# Side-chain substitutions in a minibinder against a heavy metal resistance protein

The target was a heavy metal resistance protein from Alphaproteobacteria, or possibly one domain of it. Its largely helical binding site mixed hydrophobic and polar side chains and extended into adjoining loops.

Target sequence: MIQSARTYLLVSFLLATLAGTVAAWSTTTYFASRVQEPSLHQMIHRDLRLTSQQSAQVAEIEARYSAQRQRRENEMRAANARLAASIETDRQLSAEVQAAIEDFHLAMGELQMETIRYVFEIRETLTPEQQTRFDATVTAYLTEQEL

Starting minibinder, 85 residues: SELAEKLKIILAAAIHSPEVLERAVSRVSRFLDRAEEEDRALAGIKPEPERAERRERVERAAARMVVAAVRNSVAEELRVIARLL

A model of the two together, with the target as the first chain:
Amino acid sequence: MIQSARTYLLVSFLLATLAGTVAAWSTTTYFASRVQEPSLHQMIHRDLRLTSQQSAQVAEIEARYSAQRQRRENEMRAANARLAASIETDRQLSAEVQAAIEDFHLAMGELQMETIRYVFEIRETLTPEQQTRFDATVTAYLTEQEL
Amino acid sequence: SELAEKLKIILAAAIHSPEVLERAVSRVSRFLDRAEEEDRALAGIKPEPERAERRERVERAAARMVVAAVRNSVAEELRVIARLL
Repeated sequence: MIQSARTYLLVSFLLATLAGTVAAWSTTTYFASRVQEPSLHQMIHRDLRLTSQQSAQVAEIEARYSAQRQRRENEMRAANARLAASIETDRQLSAEVQAAIEDFHLAMGELQMETIRYVFEIRETLTPEQQTRFDATVTAYLTEQEL
Repeated sequence: SELAEKLKIILAAAIHSPEVLERAVSRVSRFLDRAEEEDRALAGIKPEPERAERRERVERAAARMVVAAVRNSVAEELRVIARLL
């Protein structure tokens, strides 16, 4: 009896503690996934309910854009690494610092143009009703900080 | 300081948005001003080689702040695309 009562109290305490921990973990995971913005690819395919023909057209456009984006991101990363090294060494607007800045901005400008083109190409595959949802979502997505 | 002016020139070359540029310049300037104040407070308390090494760490940190500010300006410029839609 004494052992059973003590066991009951300990089990009850552990269950309450575990439930609180699980609830906190679940809440944190939920908010993290809600704050995390999915890729434009995921939004298009989950929210717009594309037809099979639209899906094929979108997939082709997305594959081309994905390759372009990866190339530009690699160029920006390389320029950014040179920028960091040159600023820490030179601590002034040297020719090397300026060249790294110019390369970074060139790659960024190309990415911006490719992204704009990508958005309009996707939009052209959509019905007017799908376009309304697409426009609203893209505008909100682009006014938020990426990843 | 002379470093602050040189770093401001880098920021002005790299950051297009006047609002983002002003915030970055202010942050770097305040960091360097505070570090100079702290260095003066160590005069006569710490040996000069130690103070010089500390100043070098401060300057490297300021350079990293400039790099971070340039990286952050990319996020601001991407948000401008939304106005084109």

All structures and binding effects described here were computed, and none was measured.

Initially, the binder's first helix lay against target Q92, L93, V97 and I101. Its third helix ran from salt bridges with target R91, past I87 and F104, to Q112. Each round modified the best design so far, the incumbent, and was judged against it.

## Round 1: L78→Y

With L78→Y in the third helix, computed binding went up sharply. Leucine had lacked a stable partner, whereas tyrosine lay against target E73, M76, M108 and L111 and hydrogen-bonded to E73. A ring tipped with a hydroxyl probably suited this hydrophobic patch with an acidic rim. The binder also shifted, bringing its L7 against target R91 and its V66 against target I87. This variant became the incumbent.

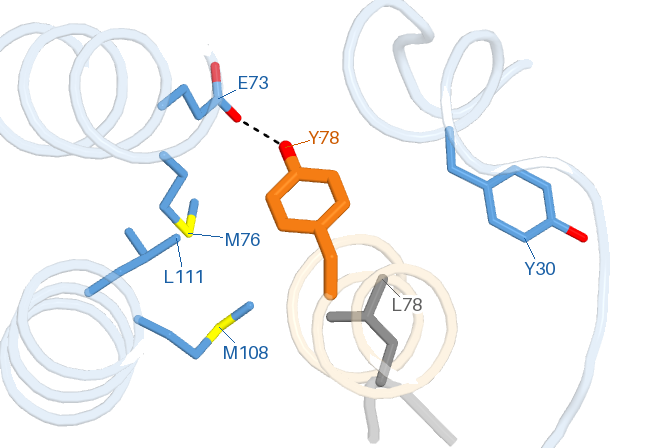
L78→Y near target E73, M76, M108 and L111, with the old binder overlaid on the new pose, the old side chain gray, the new one orange and target residues blue. Each close-up shows one of several predicted models, with close polar atoms joined by dashes; the discussion ignores those that don't recur across predictions.

## Round 2: V74→Q

The substitution V74→Q was predicted to improve binding. Glutamine preserved valine's contact with target F104 and added a hydrogen bond to target N80, whose backbone also bonded to binder R71 as the pose adjusted. The longer amide side chain apparently served both an aromatic and a polar neighbor. Q74 was carried forward.

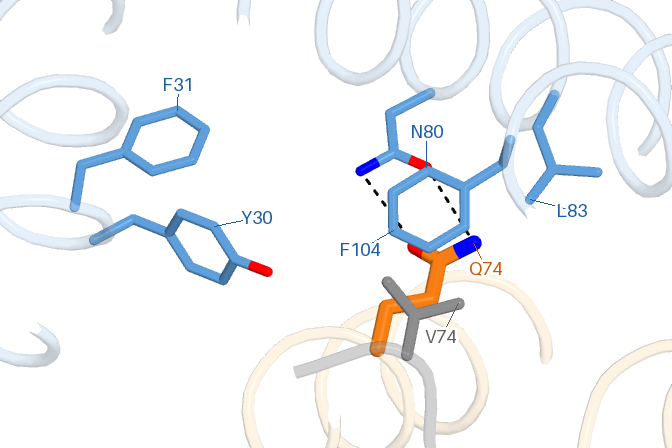
V74→Q beside target N80, L83 and F104.

## Round 3: E59→R

Predicted affinity decreased greatly with E59→R. Glutamate had formed a salt bridge with target R91; arginine instead bonded to the backbone of target I87 and E88. The binder moved, and its L7, I9 and I10 lost contacts along the target's R91–L93 loop. Reversing the charge probably unseated this region, and E59 was retained.

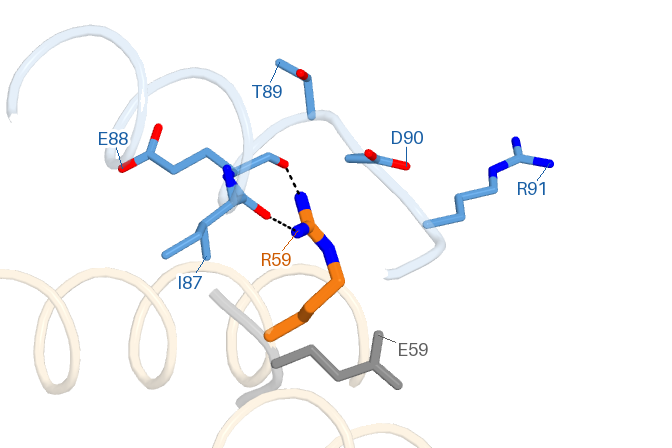
E59→R with target I87, E88 and R91.

## Round 4: H16→S/A63→W

Together, H16→S/A63→W were expected to reduce affinity. Serine, in the loop after the first helix, only grazed target H105, where histidine had rested. Tryptophan, in the third helix, kept alanine's contact with target I87 but exchanged E88 for R91, and the first helix lost contacts in a shifted pose. Either lost packing or added bulk could have been responsible. Neither substitution was kept.

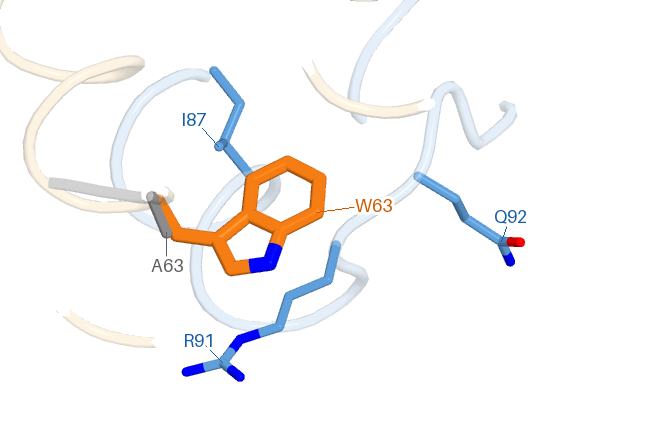
A63→W near target I87, R91 and Q92, with the old binder superimposed on the new pose.

## Round 5: A82→E

Computed binding was essentially unchanged by A82→E. Alanine, late in the third helix, had only brushed target R34, and glutamate found no lasting partner. A nearby arginine evidently did not guarantee a salt bridge. The incumbent stood.

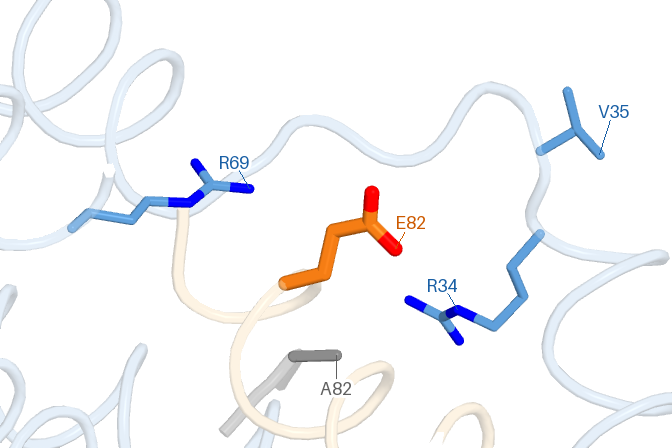
A82→E with target R34, V35 and R69.

## Round 6: A75→M

A75→M left predicted affinity about where it was. This third-helix alanine had touched target Y30 and bonded through its backbone to target R34, while methionine scarcely reached Y30 in an altered pose. Those contacts seemed to contribute little, and the substitution was not adopted.

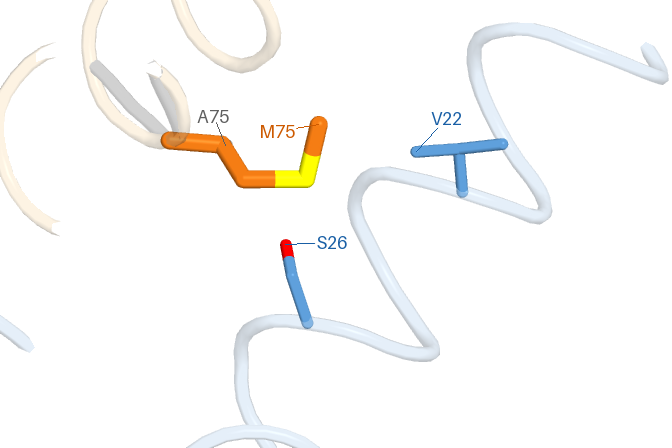
A75→M near target V22 and S26, with the old binder overlaid on the new pose.

## Round 7: L7→R

In the first helix, L7→R was predicted to impair binding severely. Leucine had rested against target R91. Arginine kept that contact and bonded to the R91 backbone, but binder E59 lost its salt bridge to R91, and binder K6 and I10 lost packing. The new hydrogen bond probably could not repay the cost of placing like charges together. L7 stayed.

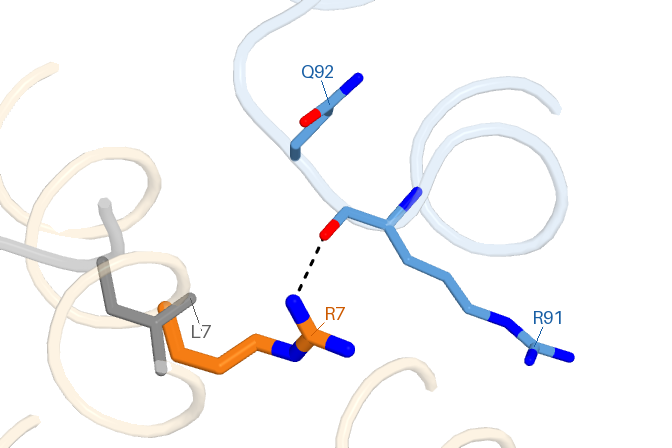
L7→R beside target R91 and Q92.

## Round 8: A14→Y

Computed binding went down steeply with A14→Y. Tyrosine added target L93 to alanine's contact with I101, but binder I10, A13 and H16 parted from target V97, L93 and H105, respectively. Binder R60 also approached the like-charged target R91. The ring appeared too large for the close fit of the first helix, and it was discarded.

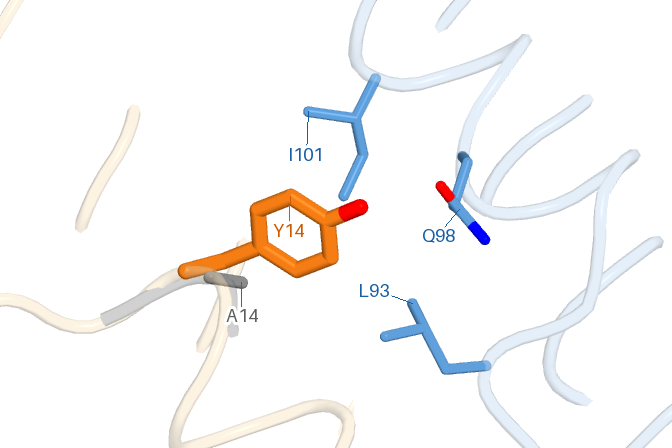
A14→Y among target L93, Q98 and I101, with the old binder superimposed on the new pose.

## Round 9: E76→D

E76→D made no appreciable difference to predicted affinity. The third-helix glutamate had made only glancing contact with target R34, and the shorter aspartate had no consistent partner, suggesting that little was at stake. The incumbent was unchanged.

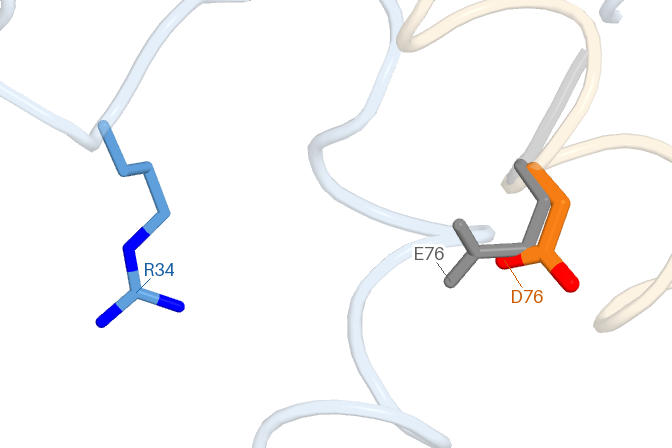
E76→D near target R34.

## Round 10: A14→D

The substitution A14→D was expected to reduce affinity. Aspartate still touched target I101 and gained a hydrogen bond to target H105, but binder H16 lost its packing there, and binder R60 again neared target R91. As with tyrosine, a larger side chain seemed to disturb its neighbors, though at a smaller cost. Alanine remained.

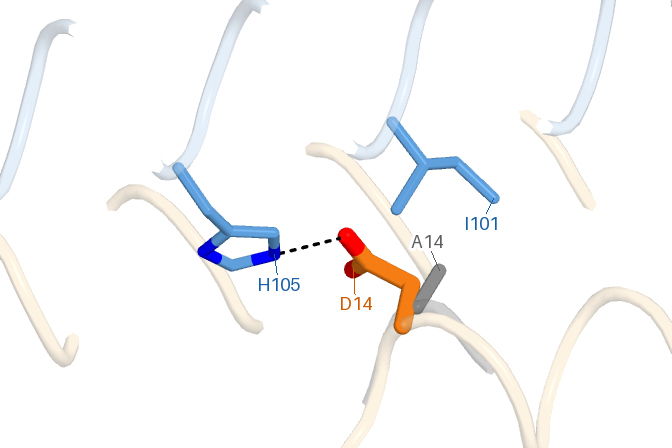
A14→D with target I101 and H105.

## Round 11: V67→I/L85→Q

Predicted affinity increased with V67→I/L85→Q. Isoleucine covered target A84 and I87, as valine had. At the binder's C terminus, glutamine retained leucine's packing against target Y65 and R69 and hydrogen-bonded to both. Binder I81 gained target T115, although binder A63 and V70 lost contacts. Matching an amide to polar partners offered a plausible explanation, but neither substitution was tested alone. Both entered the incumbent.

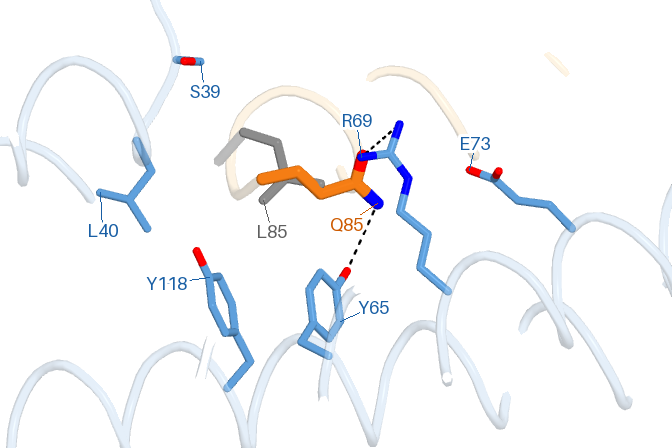
L85→Q among target Y65, R69, E73 and Y118.

## Round 12: E76→N/L84→W

The pair E76→N/L84→W was predicted to impair binding. In the new incumbent, E76 lay against target V22 and A23, near E144; asparagine held no stable contact. At the end of the third helix, tryptophan kept leucine's contacts with target T115 and L142, lost V119, and reached L40 and V138. Binder I81 separated from T115. The bulky ring may have fitted poorly, though its effect was not isolated. The pair was dropped.

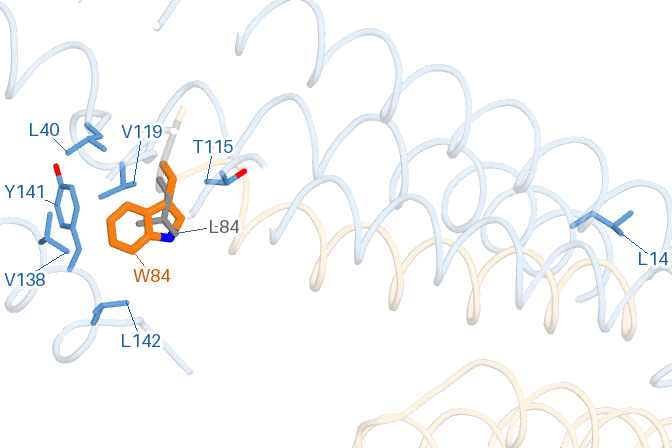
L84→W among target L40, T115, V119, V138 and L142.

## Round 13: I9→E

With I9→E, computed binding held roughly level. Glutamate lay against target L93 as isoleucine had, presumably using its methylene groups while leaving the charge exposed. The incumbent kept I9 in its first helix.

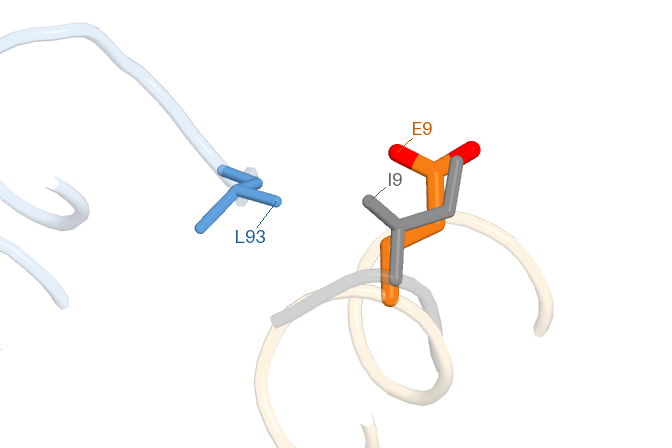
I9→E beside target L93.

## Round 14: E76→R

E76→R had little effect on predicted affinity. It removed a negative charge near target E144 but also gave up packing against target V22 and A23. These effects may have cancelled, or, as the aspartate variant suggested, the position mattered little. Arginine was not carried forward.

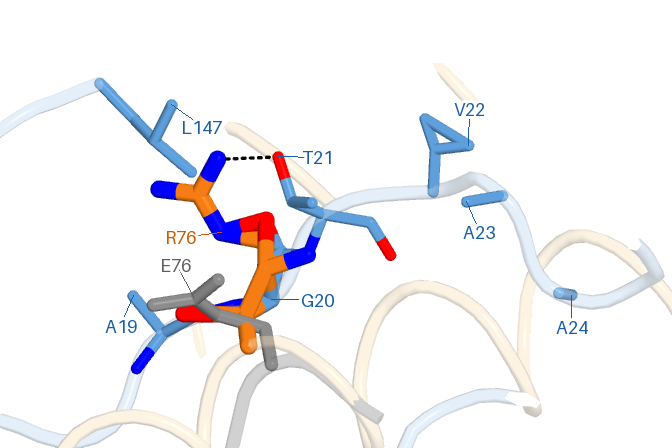
E76→R near target V22, A23, A24 and L147.

## Round 15: I81→T

Predicted affinity stayed about the same after I81→T. Of isoleucine's target partners, threonine retained L111 and T115 and lost Q112. Its smaller branched side chain apparently preserved enough of this third-helix contact. The incumbent remained in place.

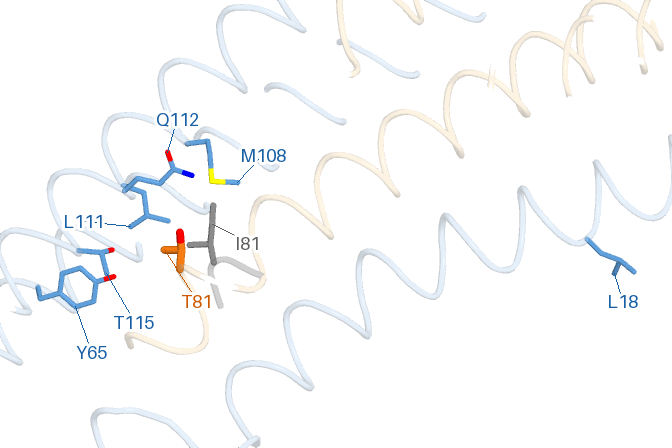
I81→T with target L111, Q112 and T115.

## Round 16: V80→I

V80→I was expected neither to enhance nor to reduce affinity appreciably. Valine had rested on target L18, whereas isoleucine only skimmed target L142 and E144. Binder L84 gained target Y141, as it had in the preceding three rounds, again without evident benefit. V80 was retained.

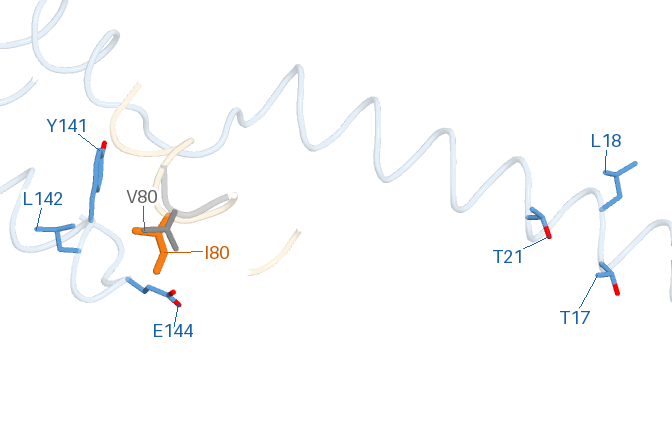
V80→I near target L18, Y141, L142 and E144.

## Round 17: E77→M/R83→D

Computed binding went down markedly with E77→M/R83→D, both in the third helix. Methionine settled against target V22 and M108, where glutamate had hardly touched F104 and M108. Aspartate stayed against target Y141 and formed hydrogen bonds with it and Q145, but R83's backbone-to-backbone bond with target L40 disappeared. So did the bond between binder Q74 and target N80. These losses may have outweighed the gains, although the effects of the two substitutions could not be separated. Neither was kept.

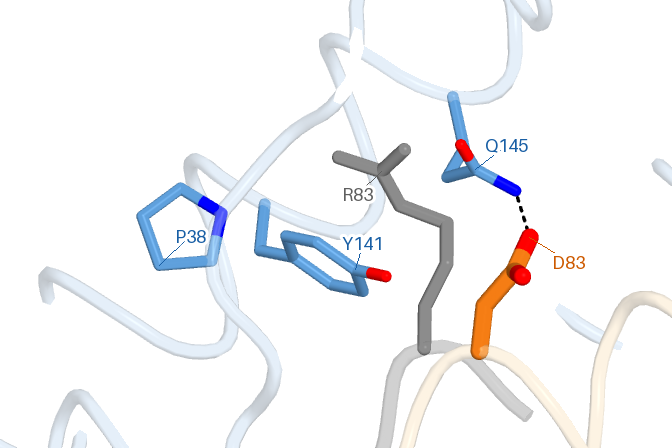
R83→D with target P38, Y141 and Q145.

## The final design and its interface

The best design was the incumbent from round 11, carrying V67→I/V74→Q/L78→Y/L85→Q. Its interface was modelled with confidence, and its predicted binding was far stronger than that of the starting design.

Final sequence: SELAEKLKIILAAAIHSPEVLERAVSRVSRFLDRAEEEDRALAGIKPEPERAERRERVERAAARMVIAAVRNSQAEEYRVIARLQ

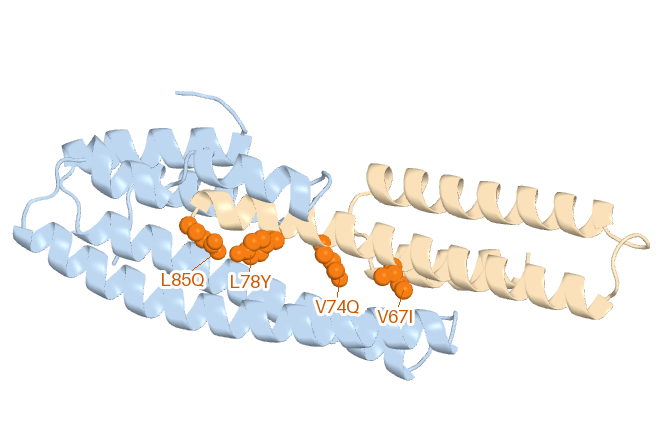
The final complex, with the target pale blue, the binder pale orange and side chains that differ from the start as orange spheres.

The predictions favored side chains that combined packing with a hydrogen bond along the binder's third helix. The clearest cases were tyrosine at 78, against target E73, M76, M108 and L111, and glutamine at 74, against target N80 and F104. Glutamine at 85, facing target Y65 and R69, was favored jointly with isoleucine at 67, over target A84 and I87.

Around target R91, the models preferred an acidic partner at binder position 59 and a nonpolar one at 7, and strongly disfavored arginine at either. Binder I10 supplied hydrophobic packing nearby, while position 14 did best with a small alanine against target I101. Paired substitutions gave more tentative support for keeping binder H16, A63, E77, R83 and L84. Positions 9, 75, 76, 80, 81 and 82 tolerated the single substitutions tried. Overall, the predictions favored adding polar contacts where packing was preserved, and avoiding bulk or charge that gained a local contact by displacing the first helix or its adjoining loop.